The target is the bacterial CRISPR-associated endoribonuclease Cas2.

Target sequence: MWMTVMFDLPVVEKAEQKAATAFRNTLLDMGFEMAQFSVYMRFCSSQGEVDTYSKRVEAALPEGGKVNILTFTDRQYERIQTFHGRNRQTPQKAPDQYDLF

Starting nanobody, numbered sequentially along the chain: QVQLVESGGGLVQAGGSLRLSCAASGFTVSKYLMGWYRQAPGKQRELVAAINFEGSTKYGDSVKGRFTISRGNAKNTVYLQMNSLSVEDTAVYYCARSNGLFVDEFTESTINYWGQGTQVTVSS

Modelled complex:
Amino acid sequence: MWMTVMFDLPVVEKAEQKAATAFRNTLLDMGFEMAQFSVYMRFCSSQGEVDTYSKRVEAALPEGGKVNILTFTDRQYERIQTFHGRNRQTPQKAPDQYDLF
Amino acid sequence: QVQLVESGGGLVQAGGSLRLSCAASGFTVSKYLMGWYRQAPGKQRELVAAINFEGSTKYGDSVKGRFTISRGNAKNTVYLQMNSLSVEDTAVYYCARSNGLFVDEFTESTINYWGQGTQVTVSS
Repeated sequence: MWMTVMFDLPVVEKAEQKAATAFRNTLLDMGFEMAQFSVYMRFCSSQGEVDTYSKRVEAALPEGGKVNILTFTDRQYERIQTFHGRNRQTPQKAPDQYDLF
Repeated sequence: QVQLVESGGGLVQAGGSLRLSCAASGFTVSKYLMGWYRQAPGKQRELVAAINFEGSTKYGDSVKGRFTISRGNAKNTVYLQMNSLSVEDTAVYYCARSNGLFVDEFTESTINYWGQGTQVTVSS
């Protein structure tokens, strides 16, 4: 399973910028990796792990803005389409799993 | 196992040019705030340049207009093109990675990885 955290945080004031940076660093410390600006993804081995990290993300929320937490199956993750401009990239592979071959 | 390895330093005549390279391993440079600091003998480290995920850049006042930071994502490398060099540019140049989001956050307090440095010596 894969967790995705997407955020749109206020960044006009210096205090807001500092809060946004702190939230990113908290996500990195939890093992999230940046997929693209303001979009972070983590592999989770179970629904229980998703629930645990969802609570941790909620506890770390900055005061303002909007944050979405999404979950995907490994097969949905492998079907993510990625483009650089109009050029399609090779899809990312999920972590090694018994049913992959 | 984050590593930053600088290269391209050396001796150059005043008015000359050099291009520094910072080869990164253990992470993807386009996902981090990257940049260069320098330290001349007896002086404090000073900002040279920074580049973020979206390609926004910042330069130290003493190098603005002469130096250009860029990255080669295919080679996972950050570059510093240095033109119109003067003796005041003589220093050890360090590549660095920060966990900041914005180029203004490229500071010694937010930098979590430093390269070993490469010497640039400008002769008059």

All structures and binding outcomes here are computed predictions, with no measurements behind them.

## Variant 1: CDR1 and CDR3

Problem: In the starting nanobody, our first reference, Ser30 grazes the target's Met34, Asn99's backbone hydrogen-bonds to target Arg24, Phe102 rests on target Val11 and Gln17, and Asp104 forms a salt bridge with target Lys14. What do Ser30Ile, Asn99Arg, Phe102Trp and Asp104Ile do together?

Solution: Predicted affinity is lower, and no reliable pose emerges. Removing the salt bridge or adding positive charge near target Arg24 could be responsible, but neither is isolated.

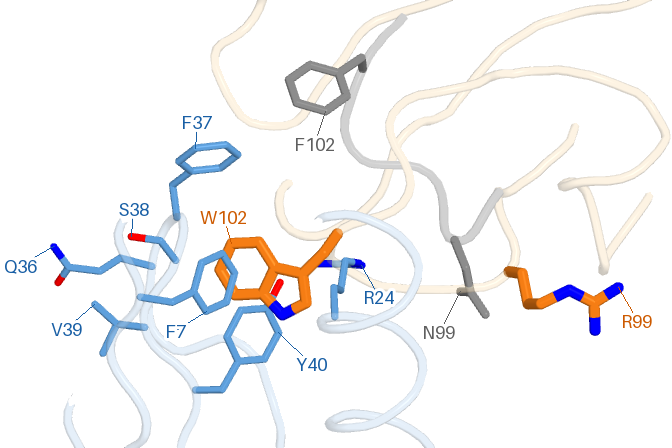
Phe102Trp and Asn99Arg are overlaid on the reference pose near target Arg24, Phe37 and Tyr40, with old side chains gray, new ones orange and target residues blue. Only one of the repeated predictions is pictured each time, with dashes for its possible hydrogen bonds; the text counts only contacts that most of the models share.

## Variant 2: positions 31 and 101

Problem: The binder's Lys31 lies against target Met34 and hydrogen-bonds to its backbone, while its own backbone bonds to target Arg24. Binder Leu101 covers the target's Ala20, Thr21 and Arg24. How do Lys31Phe and Leu101Asp fare?

Solution: The modelled interface deteriorates, leaving the pose uncertain. Phenylalanine cannot supply lysine's side-chain hydrogen bond, and aspartate probably replaces leucine's nonpolar packing poorly.

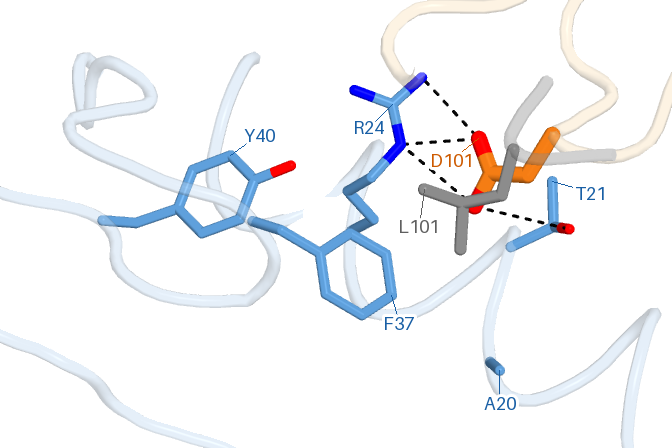
Leu101Asp is shown with target Ala20, Thr21 and Arg24.

## Variant 3: positions 30 and 32

Problem: The binder's Ser30 and Tyr32 only brush the target's Met34 and Arg24, respectively. What follows from Ser30Leu and Tyr32Glu?

Solution: The pair is predicted to be harmful, and the binder cannot be placed reliably. Such faint original contacts do not explain the loss.

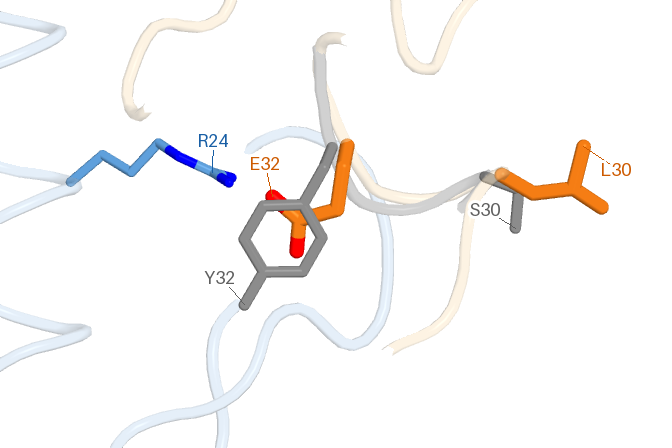
Tyr32Glu and Ser30Leu are overlaid on the reference pose with target Arg24.

## Variant 4: positions 54 and 101

Problem: Binder Glu54 skims target Phe37, and binder Leu101 sits on the target helix at Ala20, Thr21 and Arg24. What happens with Glu54Lys and Leu101Gln?

Solution: Predicted affinity is higher, and this variant becomes the reference. Lys54 packs against target Phe37, plausibly because a long, positive side chain suits an aromatic ring. Gln101 stays against target Thr21 and Arg24, adding hydrogen bonds to Thr21 and the Ala20 backbone. Binder Asn99's backbone bond moves from target Arg24 to Asn25. Either substitution could account for the gain.

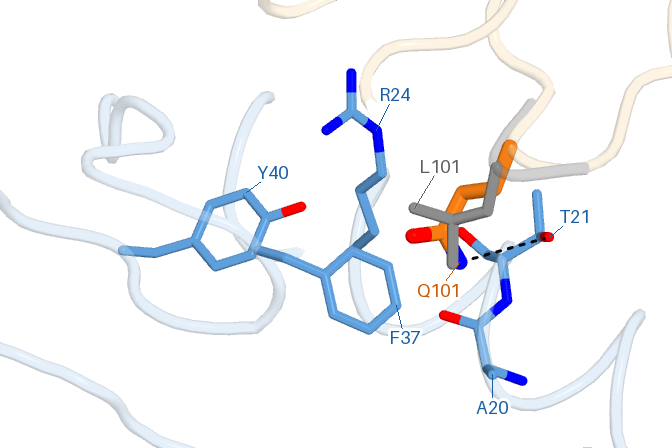
Leu101Gln is shown with target Ala20, Thr21 and Arg24.

## Variant 5: small polar side chains

Problem: The binder's Ser30 grazes target Met34, and its Gly100 grazes target Thr21 and Arg24. Its Phe102 contacts target Val11 and Gln17, and its Asp104 pairs with target Lys14. What comes of Ser30Asn, Gly100Ser, Phe102Thr and Asp104Ser?

Solution: The modelled interface deteriorates sharply, with no dependable pose. Giving up both aromatic packing and a salt bridge is a likely cause.

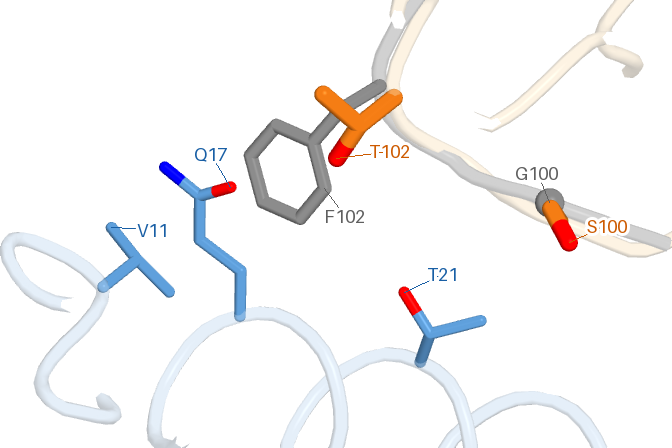
Phe102Thr and Gly100Ser are overlaid on the reference pose beside target Val11, Gln17 and Thr21.

## Variant 6: positions 100 and 102

Problem: Binder Gly100 scarcely reaches target Thr21 and Arg24, while binder Phe102 leans on target Val11 and Gln17. How do the larger side chains of Gly100Asp and Phe102Trp fare?

Solution: Predicted affinity is much lower, and the pose is unresolved. Perhaps this version of the loop cannot accommodate both, though neither substitution can be blamed alone.

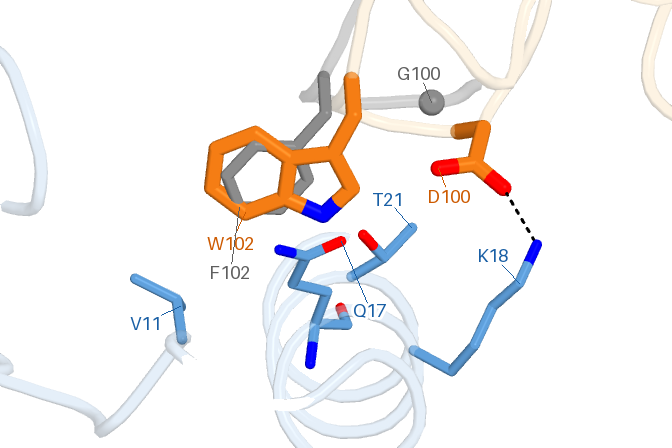
Phe102Trp and Gly100Asp appear with target Val11, Gln17, Lys18 and Thr21.

## Variant 7: positions 31 and 101 again

Problem: Binder Lys31 hydrogen-bonds to target Arg24 and Met34, and binder Gln101 to target Ala20 and Thr21. What if Lys31Asp accompanies the reversion Gln101Leu?

Solution: The combination is predicted to be very harmful and yields no trustworthy pose. Leucine fits the starting interface, so suspicion falls on Asp31, which shortens the side chain and reverses its charge.

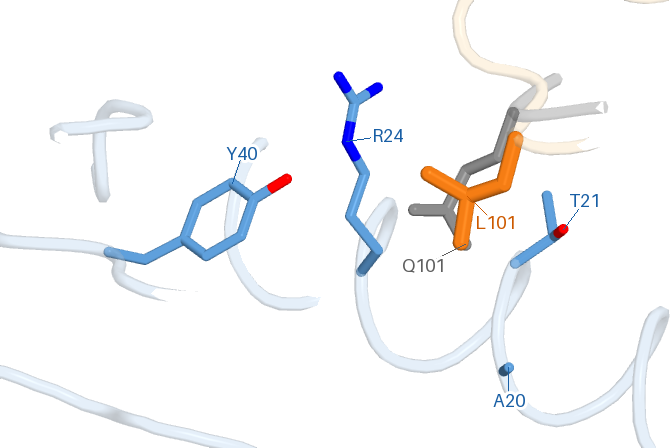
Gln101Leu appears with target Ala20, Thr21, Arg24 and Tyr40.

## Variant 8: two phenylalanines

Problem: In the reference, Phe53 lies against target Arg24, Met34 and Phe37, and Phe102 against target Val11 and Gln17. What do Phe53Met and Phe102Trp do?

Solution: The modelled interface improves, and both substitutions enter the reference. Met53 keeps the same partners. Trp102 keeps its own, reaches target Phe37, and hydrogen-bonds to target Thr21 and the Gln17 backbone. Binder Gln101 loses its hydrogen bonds but gains contact with target Phe37. Tryptophan's broader ring and NH group may explain the gain, although methionine could contribute.

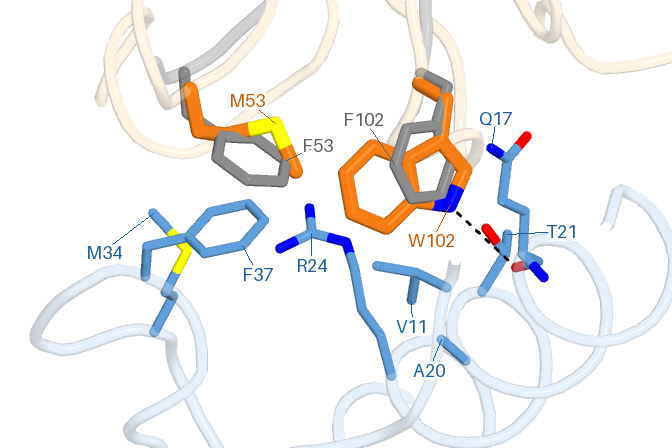
Phe102Trp and Phe53Met are shown among target Val11, Gln17, Thr21, Met34 and Phe37.

## Variant 9: tyrosines and a proline

Problem: Binder Lys31 now supplements its hydrogen bonds with a salt bridge to target Glu33, and binder Trp102 spans target Val11, Gln17, Thr21 and Phe37. The binder's Ser30 and Gly100 make only glancing contact. What about Ser30Asn, Lys31Tyr, Gly100Tyr and Trp102Pro?

Solution: Predicted affinity is far lower, without a settled pose. Losing the well-connected lysine and tryptophan probably matters, and proline may also distort the loop.

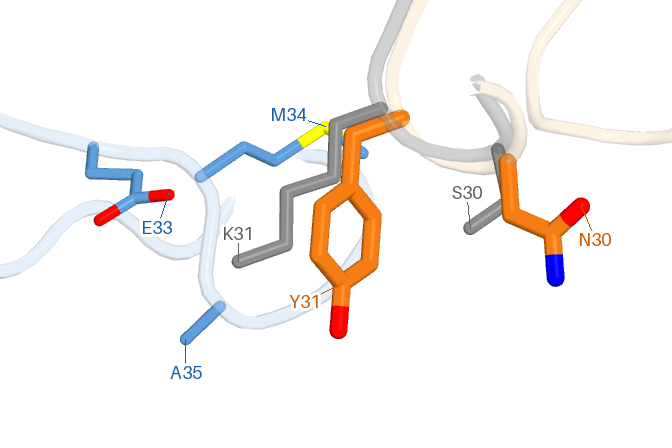
Lys31Tyr and Ser30Asn are overlaid on the reference pose near target Glu33, Met34 and Ala35.

## Variant 10: positions 100 and 111

Problem: Binder Gly100 brushes target Thr21 and Arg24, while binder Ile111 has no consistent target contact. What is the effect of Gly100Asp and Ile111Val?

Solution: The modelled interface deteriorates greatly. Asp100 touches and hydrogen-bonds to target Thr21, binder Glu105 gains a salt bridge to target Lys14, and Val111 still has no steady partner. However, binder Asn99 loses its bond to target Asn25, Gln101 its packing against target Thr21, and Trp102 its bond to target Gln17. In this setting, the aspartate seems to gain contacts at its neighbours' expense.

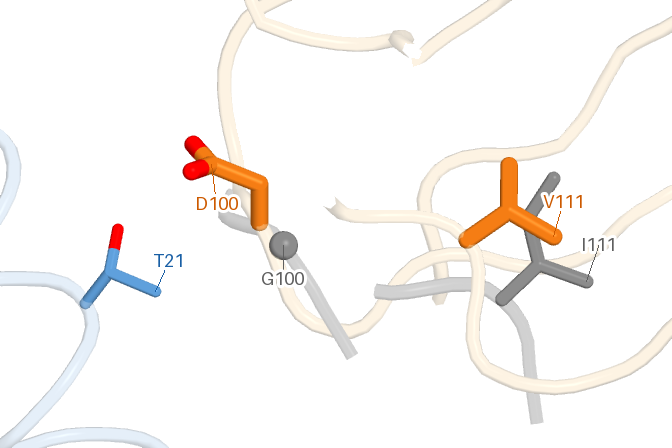
Gly100Asp and Ile111Val are shown with target Thr21.

## Variant 11: CDR2

Problem: Binder Met53 contacts target Arg24, Met34 and Phe37, and binder Lys54 shares that Phe37. How do Met53Asp and Lys54Met fare?

Solution: They are predicted to be very harmful, and no clear pose remains. Burying a short, charged aspartate against the target's nonpolar Met34 and Phe37 is plausibly costly.

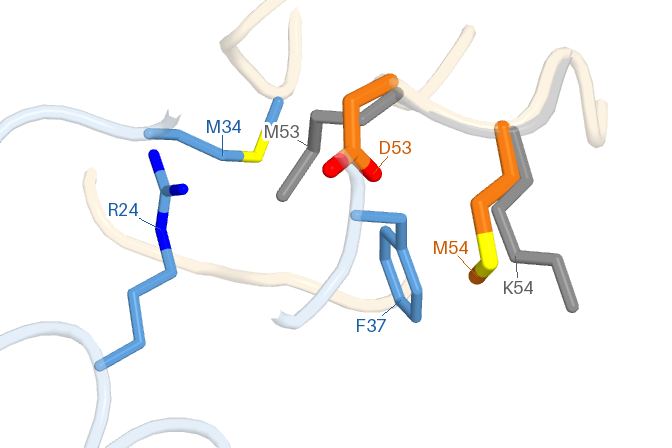
Met53Asp and Lys54Met are overlaid on the reference pose beside target Arg24, Met34 and Phe37.

## Variant 12: acidic and aliphatic side chains

Problem: Binder Gln101 rests on target Thr21, Arg24 and Phe37. The binder's Ser30 and Gly100 hardly touch Cas2, and its Ile111 has no steady contact. What do Ser30Glu, Gly100Asp, Gln101Leu and Ile111Val produce?

Solution: Predicted affinity is higher, making this the reference. Asp100 lies against target Thr21 and hydrogen-bonds to target Asn25. Leu101 covers target Ala20, Thr21, Arg24 and Phe37, with its backbone bonding to Thr21. Binder Asn99 returns its backbone bond from target Asn25 to Arg24 and meets target Leu28. Glu30 and Val111 add no contacts.

Variant 10 has the same parent and shares Gly100Asp and Ile111Val, so Ser30Glu, Gln101Leu or both turn that loss into a gain. The contacts point to leucine, which may seat the loop so that Asp100 fits.

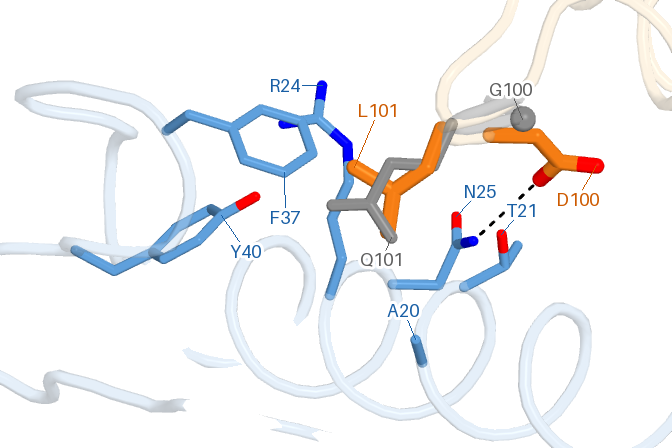
Gln101Leu and Gly100Asp appear with target Ala20, Thr21, Arg24, Asn25 and Phe37.

## Variant 13: positions 99 and 102

Problem: Binder Asn99 engages target Arg24 and Leu28, and binder Trp102 engages target Val11, Gln17, Thr21 and Phe37. What happens with Asn99Arg and Trp102Glu?

Solution: The modelled interface deteriorates severely, with no convincing pose. Glutamate lacks tryptophan's broad packing surface, and arginine may be repelled by target Arg24.

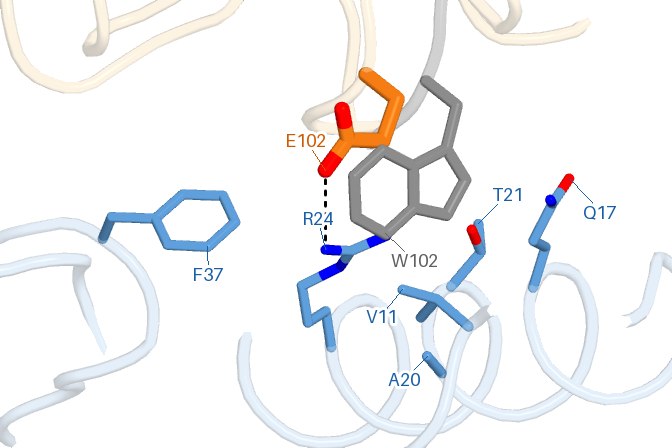
Trp102Glu is shown among target Val11, Gln17, Thr21 and Phe37.

## Variant 14: two aspartates

Problem: Binder Asn99 contacts target Arg24 and Leu28, while binder Glu105 touches and hydrogen-bonds to target Thr21. What follows from Asn99Asp and Glu105Asp?

Solution: Predicted affinity is much lower. Asp99's backbone bonds to target Asn25 instead, and Asp105 pairs with target Lys14, which binder Asp104 releases. Binder Met53 also loses target Phe37, and binder Asp100 its bond to target Asn25. Chemically modest substitutions appear to rearrange a whole network.

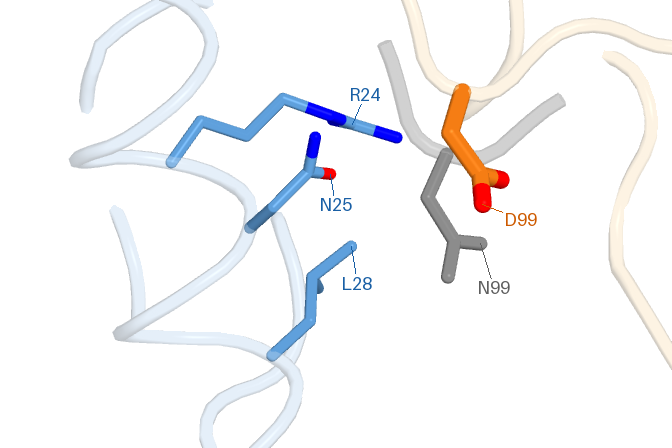
Asn99Asp appears with target Arg24, Asn25 and Leu28.

## Variant 15: aspartate and tyrosine

Problem: Binder Asn99 meets target Arg24 and Leu28, and binder Trp102 combines ring packing with hydrogen bonds to target Gln17 and Thr21. How do Asn99Asp and Trp102Tyr fare?

Solution: The pair is predicted to be very harmful, and the binder's placement is uncertain. Tyrosine may not reproduce tryptophan's bonding geometry, but Asn99Asp, shared with variant 14, is equally suspect.

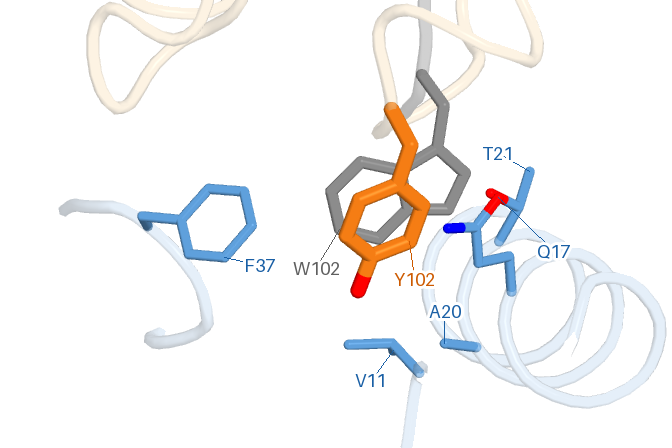
Trp102Tyr is shown with target Val11, Gln17, Thr21 and Phe37.

## Variant 16: all three loops

Problem: The binder's Lys31 bonds to target Arg24, Glu33 and Met34, and its Lys54 lies on target Phe37. Its Asp100 and Leu101 hold the target helix around Thr21. What do Lys31Val, Lys54Arg, Asp100Gly and Leu101Gln do?

Solution: Predicted affinity is far lower, with no reliable pose. Gly100 and Gln101 coexist in earlier references, which suggests that losing Lys31's polar contacts matters, though Arg54 may contribute.

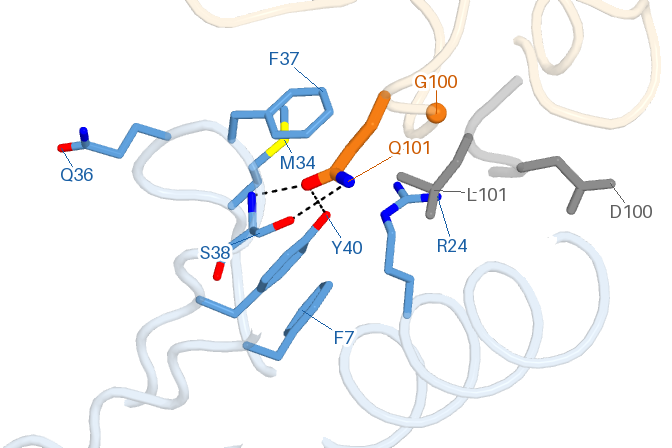
Leu101Gln and Asp100Gly appear with target Arg24, Met34, Phe37 and Tyr40.

## Variant 17: positions 53 and 101

Problem: The binder's Met53 and Leu101 both touch target Arg24 and Phe37, with Met53 also on target Met34 and Leu101 on target Ala20 and Thr21. What comes of Met53Lys and Leu101Asp?

Solution: The modelled interface deteriorates sharply, and the pose is unresolved. Both substitutions put charge where nonpolar side chains pack, probably at a high cost in shedding water.

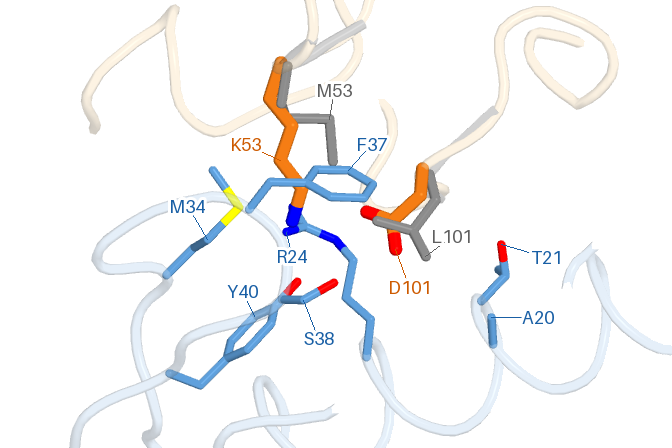
Leu101Asp and Met53Lys are overlaid on the reference pose near target Thr21, Arg24, Met34 and Phe37.

## What Cas2 wants from a binder

Variant 12 is the best design, with predicted affinity far above the start. It carries Ser30Glu, Phe53Met, Glu54Lys, Gly100Asp, Phe102Trp and Ile111Val.

Final sequence: QVQLVESGGGLVQAGGSLRLSCAASGFTVEKYLMGWYRQAPGKQRELVAAINMKGSTKYGDSVKGRFTISRGNAKNTVYLQMNSLSVEDTAVYYCARSNDLWVDEFTESTVNYWGQGTQVTVSS

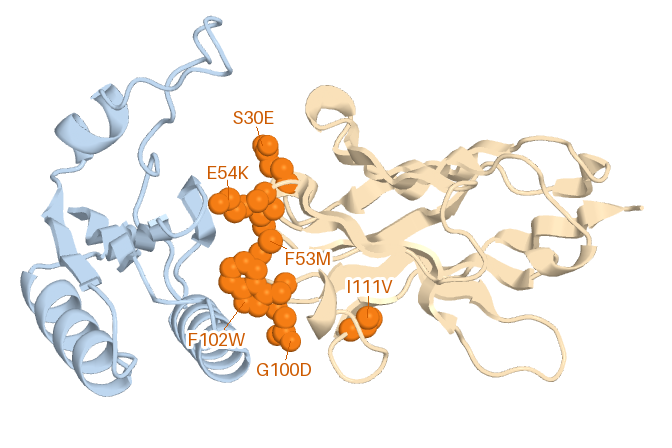
The final complex shows Cas2 in pale blue and the binder in pale orange, with side chains that differ from the start as orange spheres.

The predictions favor a largely nonpolar centre on the binder: Met53 against target Met34 and Phe37, Leu101 along the target helix from Ala20 to Arg24, and Trp102 combining packing with hydrogen bonds to target Gln17 and Thr21. Binder Lys54 adds a long side chain against target Phe37.

Around that centre, they favor matched polar partners. These pair the binder's Lys31 with target Glu33 and the Met34 backbone, its Asn99 with target Arg24, its Asp104 with target Lys14, and its Glu105 with target Thr21. Binder Asp100 features in an improvement only alongside Leu101 and Glu30.

They disfavor variants that put charge at binder positions 53, 99 or 101, remove the aromatic ring at 102, or replace Lys31 or Asp104. Every variant changes several residues, so these preferences are inferences, and a substitution predicted to be harmful in one combination can be worth trying in another.